# Engineering a nanobody against a DUF6894 protein

The starting design is a 120-residue nanobody (VHH) that has no reliably modeled position on its target, a DUF6894 domain-containing protein from Microvirga. The target sequence may cover only one domain of that protein.

Target: MPRYVFNASSGICFAQEFEIHHFANLETACHEAHRVAKRFRAYLPRNLRQETLMVEIVEEAGQESAILRLEAPF

Starting design: DVQLVESGGGLVQPGGSLRLSCAASGDIRFILKMGWYRQAPGKQRELVATIESDGDIDYADSVKGRFTISRDNAKNTVYLQMNSLRPEDTAVYYCNALAYTSSGYLDAYWGQGTLVTVSS

A model of the two together, with the target as the first chain:
């Protein structure tokens, strides 16, 4: 199964290769992106939890990628 | 670009039924999730029901057992069957979709809303 790299960021915090998972395709990998974002937010200092989160999903051996942008929670 | 078009709203008596439809069209590579939100006057928009492309469904507690969400993947269309309607269900109902487009972004798209009024 293809490997998907999840890069996460919030403001000035950036975590390259925050998580790596195996999925059949990009659509399946994108279902995990919300959970990855939630886990990344839990690691952030309180003053950074109000910023927009970005999760980039990259197929390691391919050309496909997606970017999930999450505004601060309400 | 992605367009969502809702239909099926209207005026209905308490205990009645309505079926809402929402069709998505445009620059769509895939739709990860579709759903319905509602907003009553003076209140925040709240979740009603969502359905993910893998079949996972979630309902707000206030509508469980009365509302049923379903999806026609071939038509990129989501439905909300609303039964046993109450005056408290009166709101503008919005369709929502989380869609992946040629831009490379997974973004949320919203319809313009359809009014549901439950009143004697």
């Amino acid at each position: 199964m293809p490997r998907y790299v999840f890069n996460a960021s919030s403001g000035i915090c950036f975590a390259q290769e925050f998580e790596i998972h195996h999925f059949a395709n990009l659509e399946t990998a994108c279902h995990e992106a919300h959970r990855v974002a939630k886990r990344f937010r839990a690691y952030l200092p309180r003053n950074l939890r109000q910023e927009t989160l970005m999760v980039e999903i990259v197929e390691e051996a391919g050309q496909e990628s997606a970017i999930l942008r999450l505004e601060a929670p309400f | 670009d992605v367009q969502l078009v809702e239909s099926g709203g209207g005026l209905v008596q308490p205990g009645g039924s309505l079926r809402l439809s929402c069709a998505a069209s445009g620059d769509i590579r895939f739709i990860l999730k579709m759903g319905w939100y509602r907003q009553a006057p003076g209140k925040q928009r709240e979740l009603v029901a969502t359905i993910e492309s893998d079949g996972d469904i979630d309902y707000a507690d206030s509508v469980k057992g009365r509302f049923t969400i379903s999806r026609d993947n071939a038509k990129n269309t989501v439905y909300l069957q609303m039964n046993s309607l109450r005056p408290e269900d009166t709101a503008v109902y919005y369709c929502n979709a989380l869609a992946y487009t040629s831009s490379g972004y997974l973004d949320a798209y919203w319809g313009q809303g359809t009014l549901v009024t439950v009143s004697s």

All structures here are computed, so every effect on binding is a prediction rather than a measurement. Residues are numbered sequentially along each chain, without an antibody numbering scheme. Each variant is made from, and compared with, the best design so far, called the reference.

## 1. p.Leu106Ser

In the binder's CDR3 loop, Leu106 becomes a small, polar serine. With the pose unsettled, the leucine has no assignable partners. In this mutant, predicted target binding is diminished, and the starting design remains the reference. The variant also lacks a reliable pose, so the loss of useful hydrophobic surface is only a possible cause.

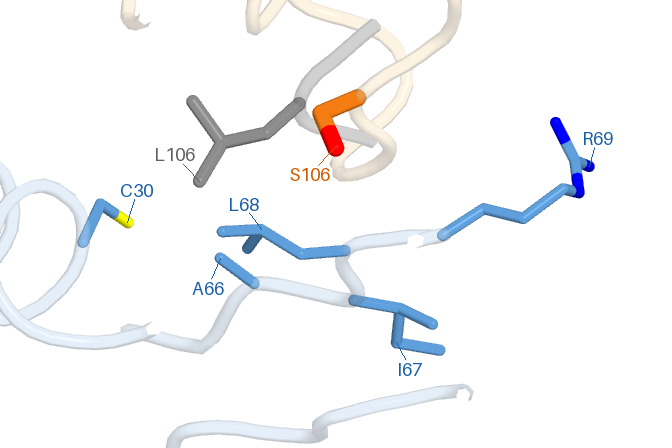
The p.Leu106Ser swap, with the old side chain in gray, the new one in orange, and target Cys30, Ala66, Ile67, Leu68 and Arg69 in blue. Each close-up shows one of several predicted models, with close polar atoms joined by dashes; the description keeps to bonds found in a majority of the models.

## 2. p.Leu32Asn/p.Tyr105Arg

Binder Leu32 in CDR1 becomes asparagine, and Tyr105 in CDR3 becomes arginine. Neither has defined contacts yet. As a result of these swaps, predicted affinity decreases, and both are dropped. Placement stays uncertain. Added polarity may be unwelcome, but the two effects cannot be separated.

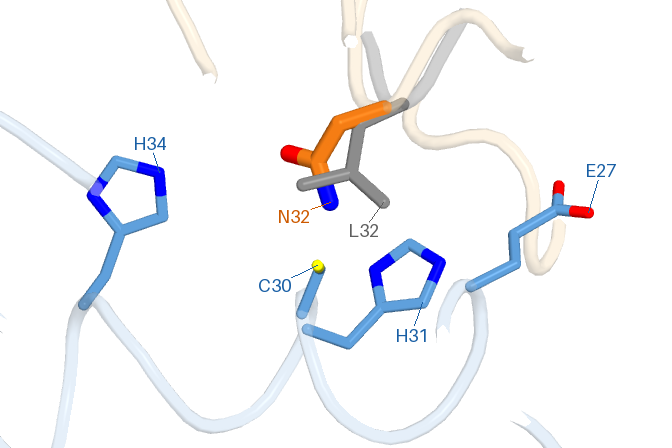
The p.Leu32Asn swap with target Glu27, Cys30, His31 and His34.

## 3. p.Leu98Phe

An aromatic ring replaces CDR3 Leu98, whose partners are likewise undefined. Introduced into the binder, p.Leu98Phe leaves computed affinity roughly conserved, and the reference keeps leucine. No dependable pose emerges to explain the tolerance.

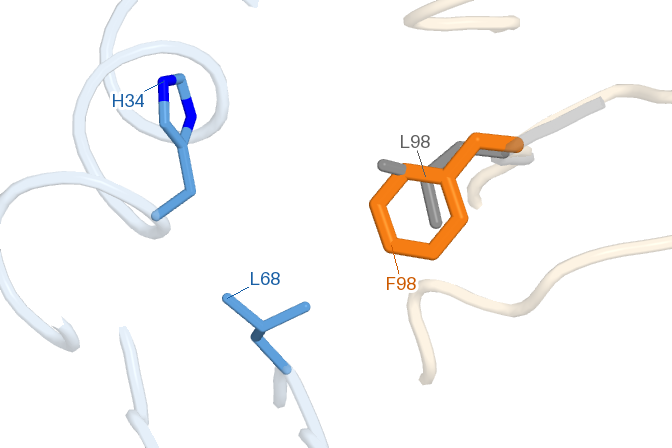
The p.Leu98Phe swap with target His34 and Leu68.

## 4. p.Ala108Asp

CDR3 Ala108, which cannot yet be placed against the target, becomes a negatively charged aspartate. Carrying this swap, the binder forms a stronger predicted interaction and becomes the new reference. The complex now has a defined pose, yet Asp108 makes no persistent contact with the target. The benefit may be indirect, perhaps through loop shape or overall charge.

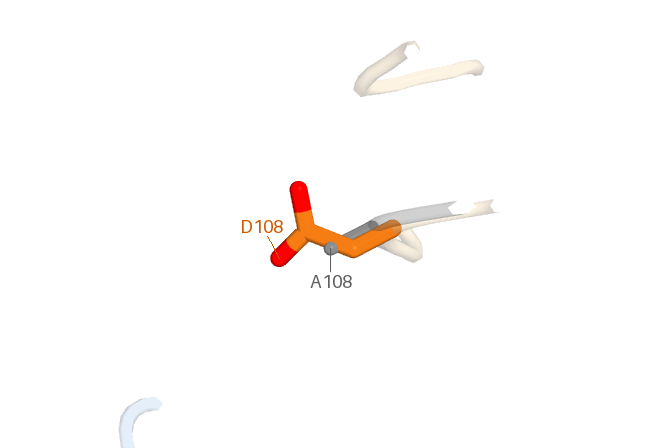
The p.Ala108Asp swap, with no target residue near enough to draw.

## 5. p.Phe30Tyr/p.Tyr100Phe

One binder ring gains a hydroxyl and another loses one. CDR1 Phe30 rests against target Leu26, Glu27 and Cys30. CDR3 Tyr100 touches target Leu26, Ser65 and Ala66 and hydrogen-bonds to the Ser65 backbone.

Once both swaps are made, binding is expected to decrease sharply, so neither is kept. The pose becomes uncertain. A hydroxyl may fit poorly at position 30, or be missed on the ring at 100, but the pair does not show which.

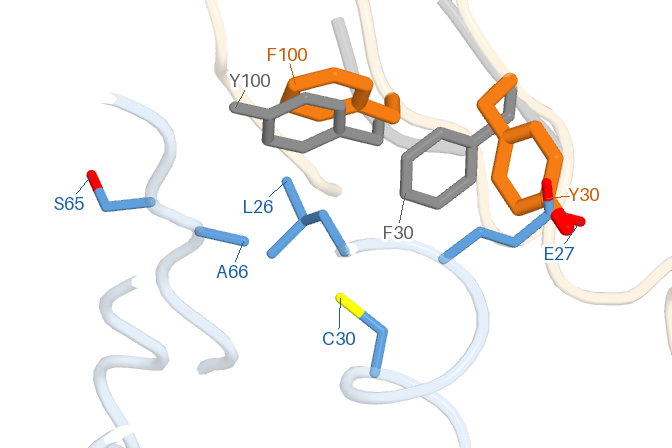
The p.Phe30Tyr/p.Tyr100Phe variant laid onto the earlier design's pose, with target Leu26, Glu27, Cys30, Ser65 and Ala66.

## 6. p.Asp107Trp

CDR3 Asp107, which forms a salt bridge with target Arg69, becomes tryptophan. In this mutant, modeled target binding is diminished, and aspartate stays. The binder can no longer be placed reliably. A bulky, neutral ring probably suits this site less well than a carboxylate that complements the arginine.

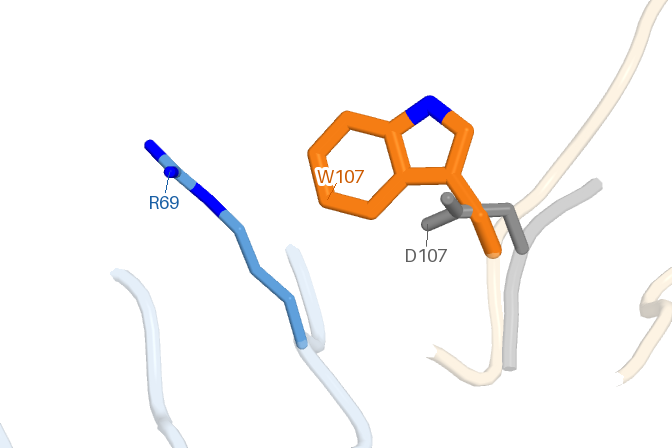
The p.Asp107Trp swap with target Arg69.

## 7. p.Ser53His

Histidine replaces CDR2 Ser53, which hydrogen-bonds to Glu27 and His31 on the target's helical surface. As a result of the swap, predicted affinity decreases greatly, and serine is retained. No clear pose survives. Histidine can also form hydrogen bonds, but its ring is probably too large to reproduce serine's short-range geometry.

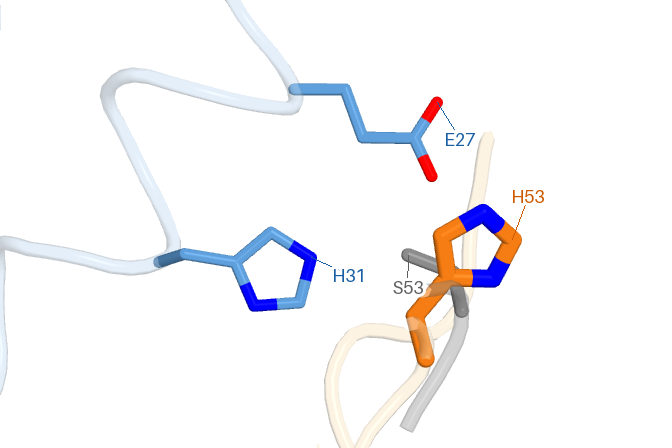
The p.Ser53His swap with target Glu27 and His31.

## 8. p.Tyr100Leu

Leucine replaces binder Tyr100, which lies against target Leu26, Ser65 and Ala66 and hydrogen-bonds to the Ser65 backbone. Introduced into the binder, p.Tyr100Leu gives an improved computed affinity and is carried forward. Leu100 keeps only the Ala66 contact, so the contacts do not explain the gain. The tyrosine's hydrogen bond appears dispensable.

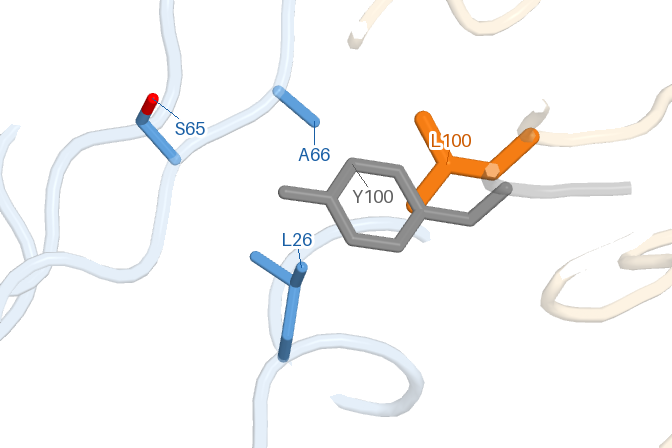
The p.Tyr100Leu swap with target Leu26, Ser65 and Ala66.

## 9. p.Lys33Ile

CDR1 Lys33, which leans on target His34, becomes an uncharged, branched isoleucine. Carrying p.Lys33Ile, the binder forms a stronger modeled interaction than the reference and takes its place.

Ile33 still meets His34, and binder Leu98 now reaches target Leu68. Binder Asp108 also comes near target Glu71, a potentially repulsive pairing. Better nonpolar packing around His34 and Leu68 plausibly outweighs that cost.

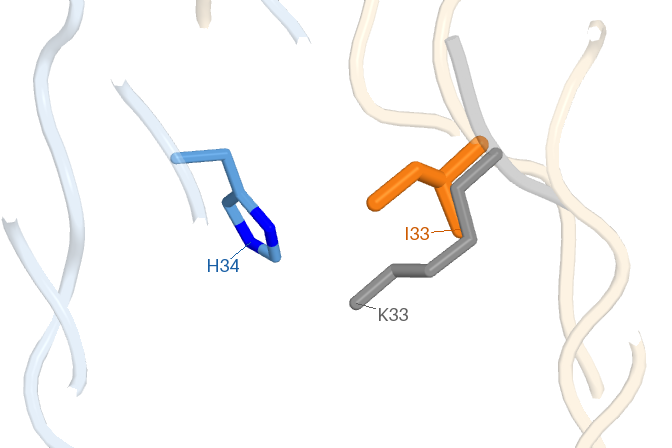
The p.Lys33Ile swap with target His34.

## 10. p.Leu32Val/p.Tyr105Phe

Binder Leu32, against target Cys30 and His31, shortens to valine. Binder Tyr105, against target Ile67 and Arg69, loses its hydroxyl. With this variant, binding is expected to fall far below that of the reference, which stands.

Both new residues keep those partners, but binder Leu98 leaves target Leu68, and framework Tyr37 and Arg45 leave target Phe74. Small local changes may thus shift the whole binder, although neither swap can be blamed alone.

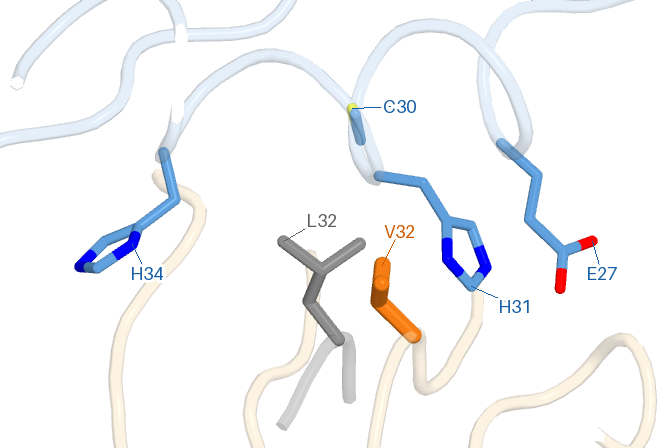
The p.Leu32Val swap with target Glu27, Cys30, His31 and His34.

## 11. p.Glu52Gln

CDR2 Glu52 touches and hydrogen-bonds to target His31 and forms a salt bridge with target Arg35. Glutamine has a similar shape but no charge. In this mutant, predicted target binding is diminished, so glutamate stays.

Gln52 preserves the His31 contacts but loses the salt bridge. Binder Ile33 also parts from target His34, as do binder Tyr37 and Arg45 from target Phe74. The charge pair probably helps seat the wider interface.

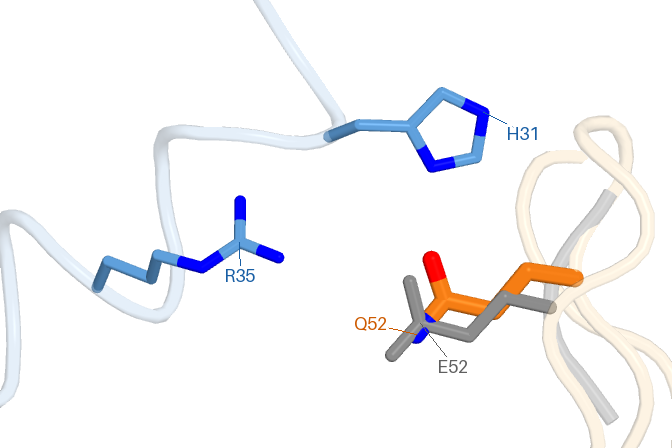
The p.Glu52Gln swap with target His31 and Arg35.

## 12. p.Tyr105Trp/p.Asp107Glu

Two CDR3 residues grow while keeping their chemical class. Tyr105 rests on target Ile67 and Arg69, and Asp107 both touches that arginine and forms a salt bridge with it. As a result of the swaps, predicted affinity increases, and both enter the reference.

Trp105 keeps the tyrosine's partners and adds target Met54, while Glu107 only grazes Arg69. Broader ring packing may offset the lost salt bridge, but neither swap is tested alone.

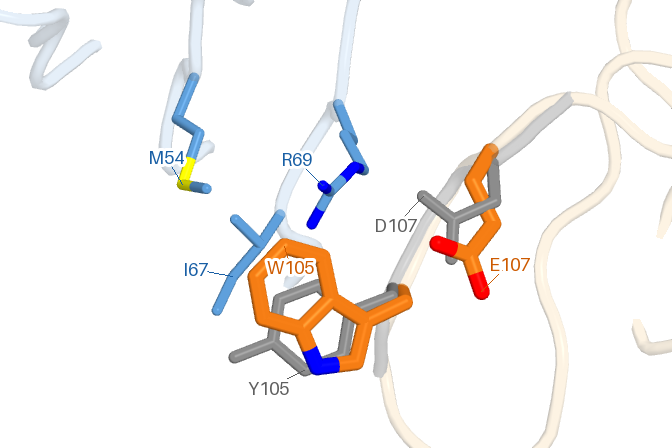
The p.Tyr105Trp/p.Asp107Glu swaps with target Met54, Ile67 and Arg69.

## 13. p.Leu106Tyr

Binder Leu106 nestles against target Cys30 and Leu68, while its backbone hydrogen-bonds to the backbone of target Ile67 and Arg69. Introduced here, tyrosine gives a severely compromised predicted affinity and is discarded. The pose is no longer defined. Since serine also fares poorly, this site between helix and strand seems to need a medium-sized hydrophobic side chain.

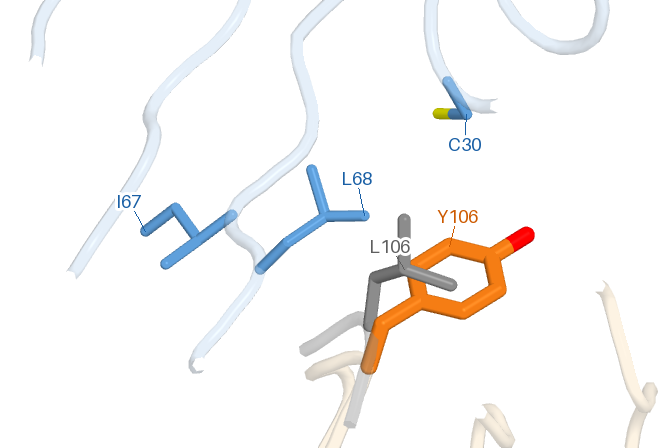
The p.Leu106Tyr swap with target Cys30, Ile67 and Leu68.

## 14. p.Arg29Gln

Neutral glutamine replaces CDR1 Arg29, the salt-bridge partner of target Glu64. Carrying p.Arg29Gln, the binder forms a predicted interaction that roughly matches that of the reference, which keeps arginine. Gln29 finds no lasting partner. The bridge apparently adds little, perhaps because water competes for both charges.

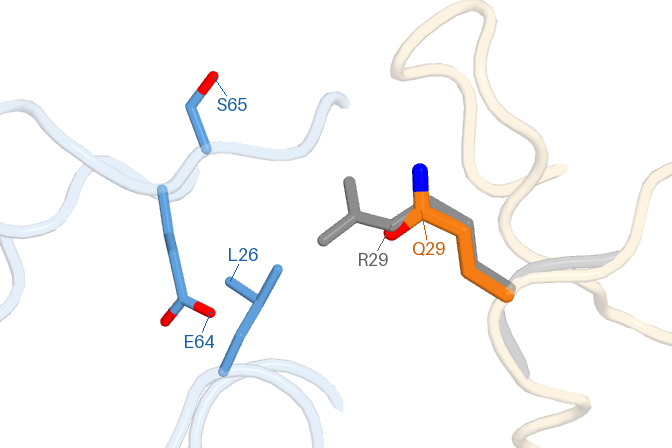
The p.Arg29Gln swap with target Leu26, Glu64 and Ser65.

## 15. p.Leu98Trp

Binder Leu98, now touching target His34 and Leu68, becomes tryptophan. Once this swap is made, binding is expected to decrease steeply, and leucine stays. Trp98 meets the same partners, so the contacts alone give no explanation. Its double ring may exceed a size limit that phenylalanine does not, although that earlier comparison lacks a settled pose.

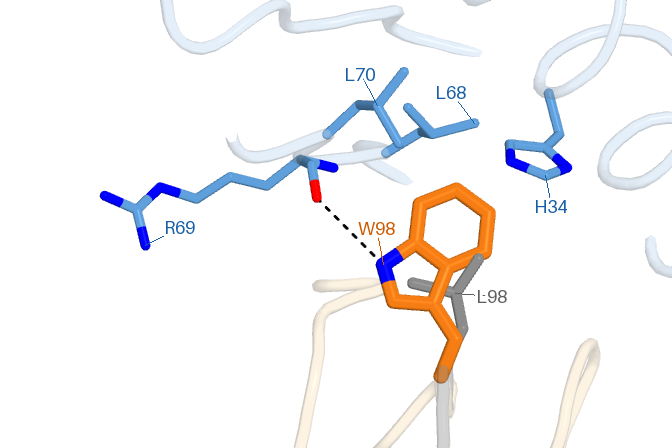
The p.Leu98Trp swap with target His34, Leu68, Arg69 and Leu70.

## 16. p.Leu32Pro

Proline replaces binder Leu32, which sits against target Cys30 and His31. In this mutant, computed target binding is diminished, and the reference is unchanged.

Pro32 keeps both partners, and new salt bridges join binder Asp56 to target Arg35 and binder Glu107 to target Arg69. However, binder Glu52 and Leu98 lose their packing against target His31 and His34, respectively. Proline's rigid ring may reshape CDR1, costing more in fit than the charge pairs repay.

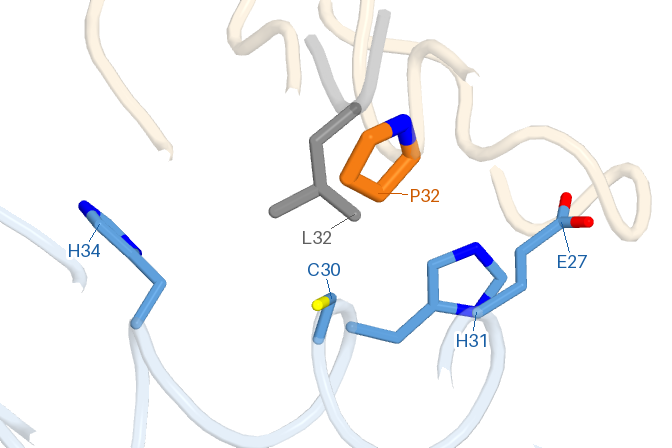
The p.Leu32Pro swap with target Glu27, Cys30, His31 and His34.

## 17. p.Leu100Tyr

Binder Leu100, which touches only target Ala66, reverts to tyrosine. After this swap, predicted affinity holds about level, and the reference keeps leucine. Tyr100 touches Ala66 and regains target Leu26 and the hydrogen bond to the Ser65 backbone. Leucine's earlier advantage therefore seems to depend on the surrounding sequence, which has since changed.

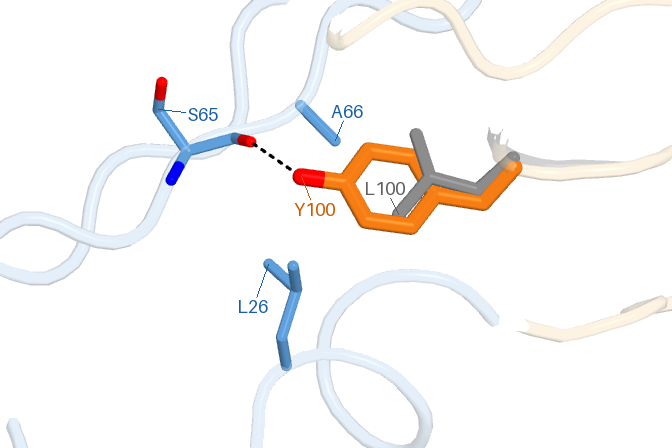
The p.Leu100Tyr swap with target Leu26, Ser65 and Ala66.

## 18. p.Glu107Tyr

Binder Glu107, in only glancing contact with target Arg69, becomes tyrosine. Introduced into the binder, p.Glu107Tyr gives a greatly compromised modeled affinity and is not kept. Tyr107 has no consistent target contact. So small a change in contacts hardly explains the drop, but together with the tryptophan variant it suggests that this position prefers negative charge, tolerates rings poorly, or both.

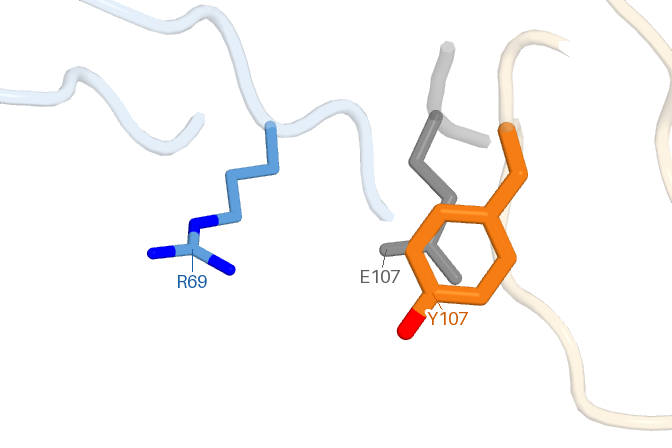
The p.Glu107Tyr swap with target Arg69.

## The resulting design and what the target wants

The best design is variant 12, which carries p.Lys33Ile/p.Tyr100Leu/p.Tyr105Trp/p.Asp107Glu/p.Ala108Asp. It is predicted to bind far better than the starting design, although its interface is modeled with only moderate confidence.

Final design: DVQLVESGGGLVQPGGSLRLSCAASGDIRFILIMGWYRQAPGKQRELVATIESDGDIDYADSVKGRFTISRDNAKNTVYLQMNSLRPEDTAVYYCNALALTSSGWLEDYWGQGTLVTVSS

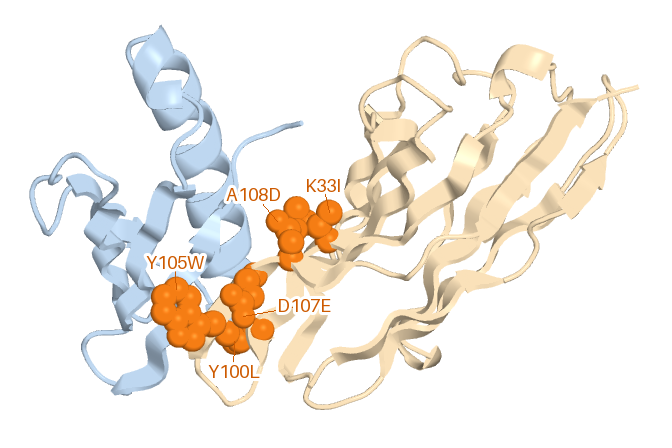
The whole final complex, with the target in pale blue, the binder in pale orange, and side chains that differ from the start as orange spheres.

On the target's helical surface, the predictions favor hydrophobic CDR1 side chains: Phe30, Leu32 and Ile33 cover the face running from target Leu26 to His34. Beside them, they favor precise polar chemistry in CDR2, with a small Ser53 bonding to target Glu27 and His31 and a charged Glu52 pairing with target Arg35.

Along the target's strand, the favored design pairs the backbone of binder Gly104 with Ile67, and that of binder Leu106 with Ile67 and Arg69. Medium-sized hydrophobic residues at binder positions 98 and 106 span helix and strand, while framework Tyr37, Arg45 and Trp110 gather around target Phe74. The predictions also favor binder Trp105, spread over target Met54, Ile67 and Arg69, together with acidic residues at 107 and 108, despite their scant direct contact. Binder positions 29 and 100 appear more permissive.

The predictions argue against histidine at binder position 53, tryptophan at 98, serine or tyrosine at 106, aromatic rings at 107, proline at 32 and loss of the charge at 52. They favor preserving the fit across both helix and strand over adding salt bridges at its expense.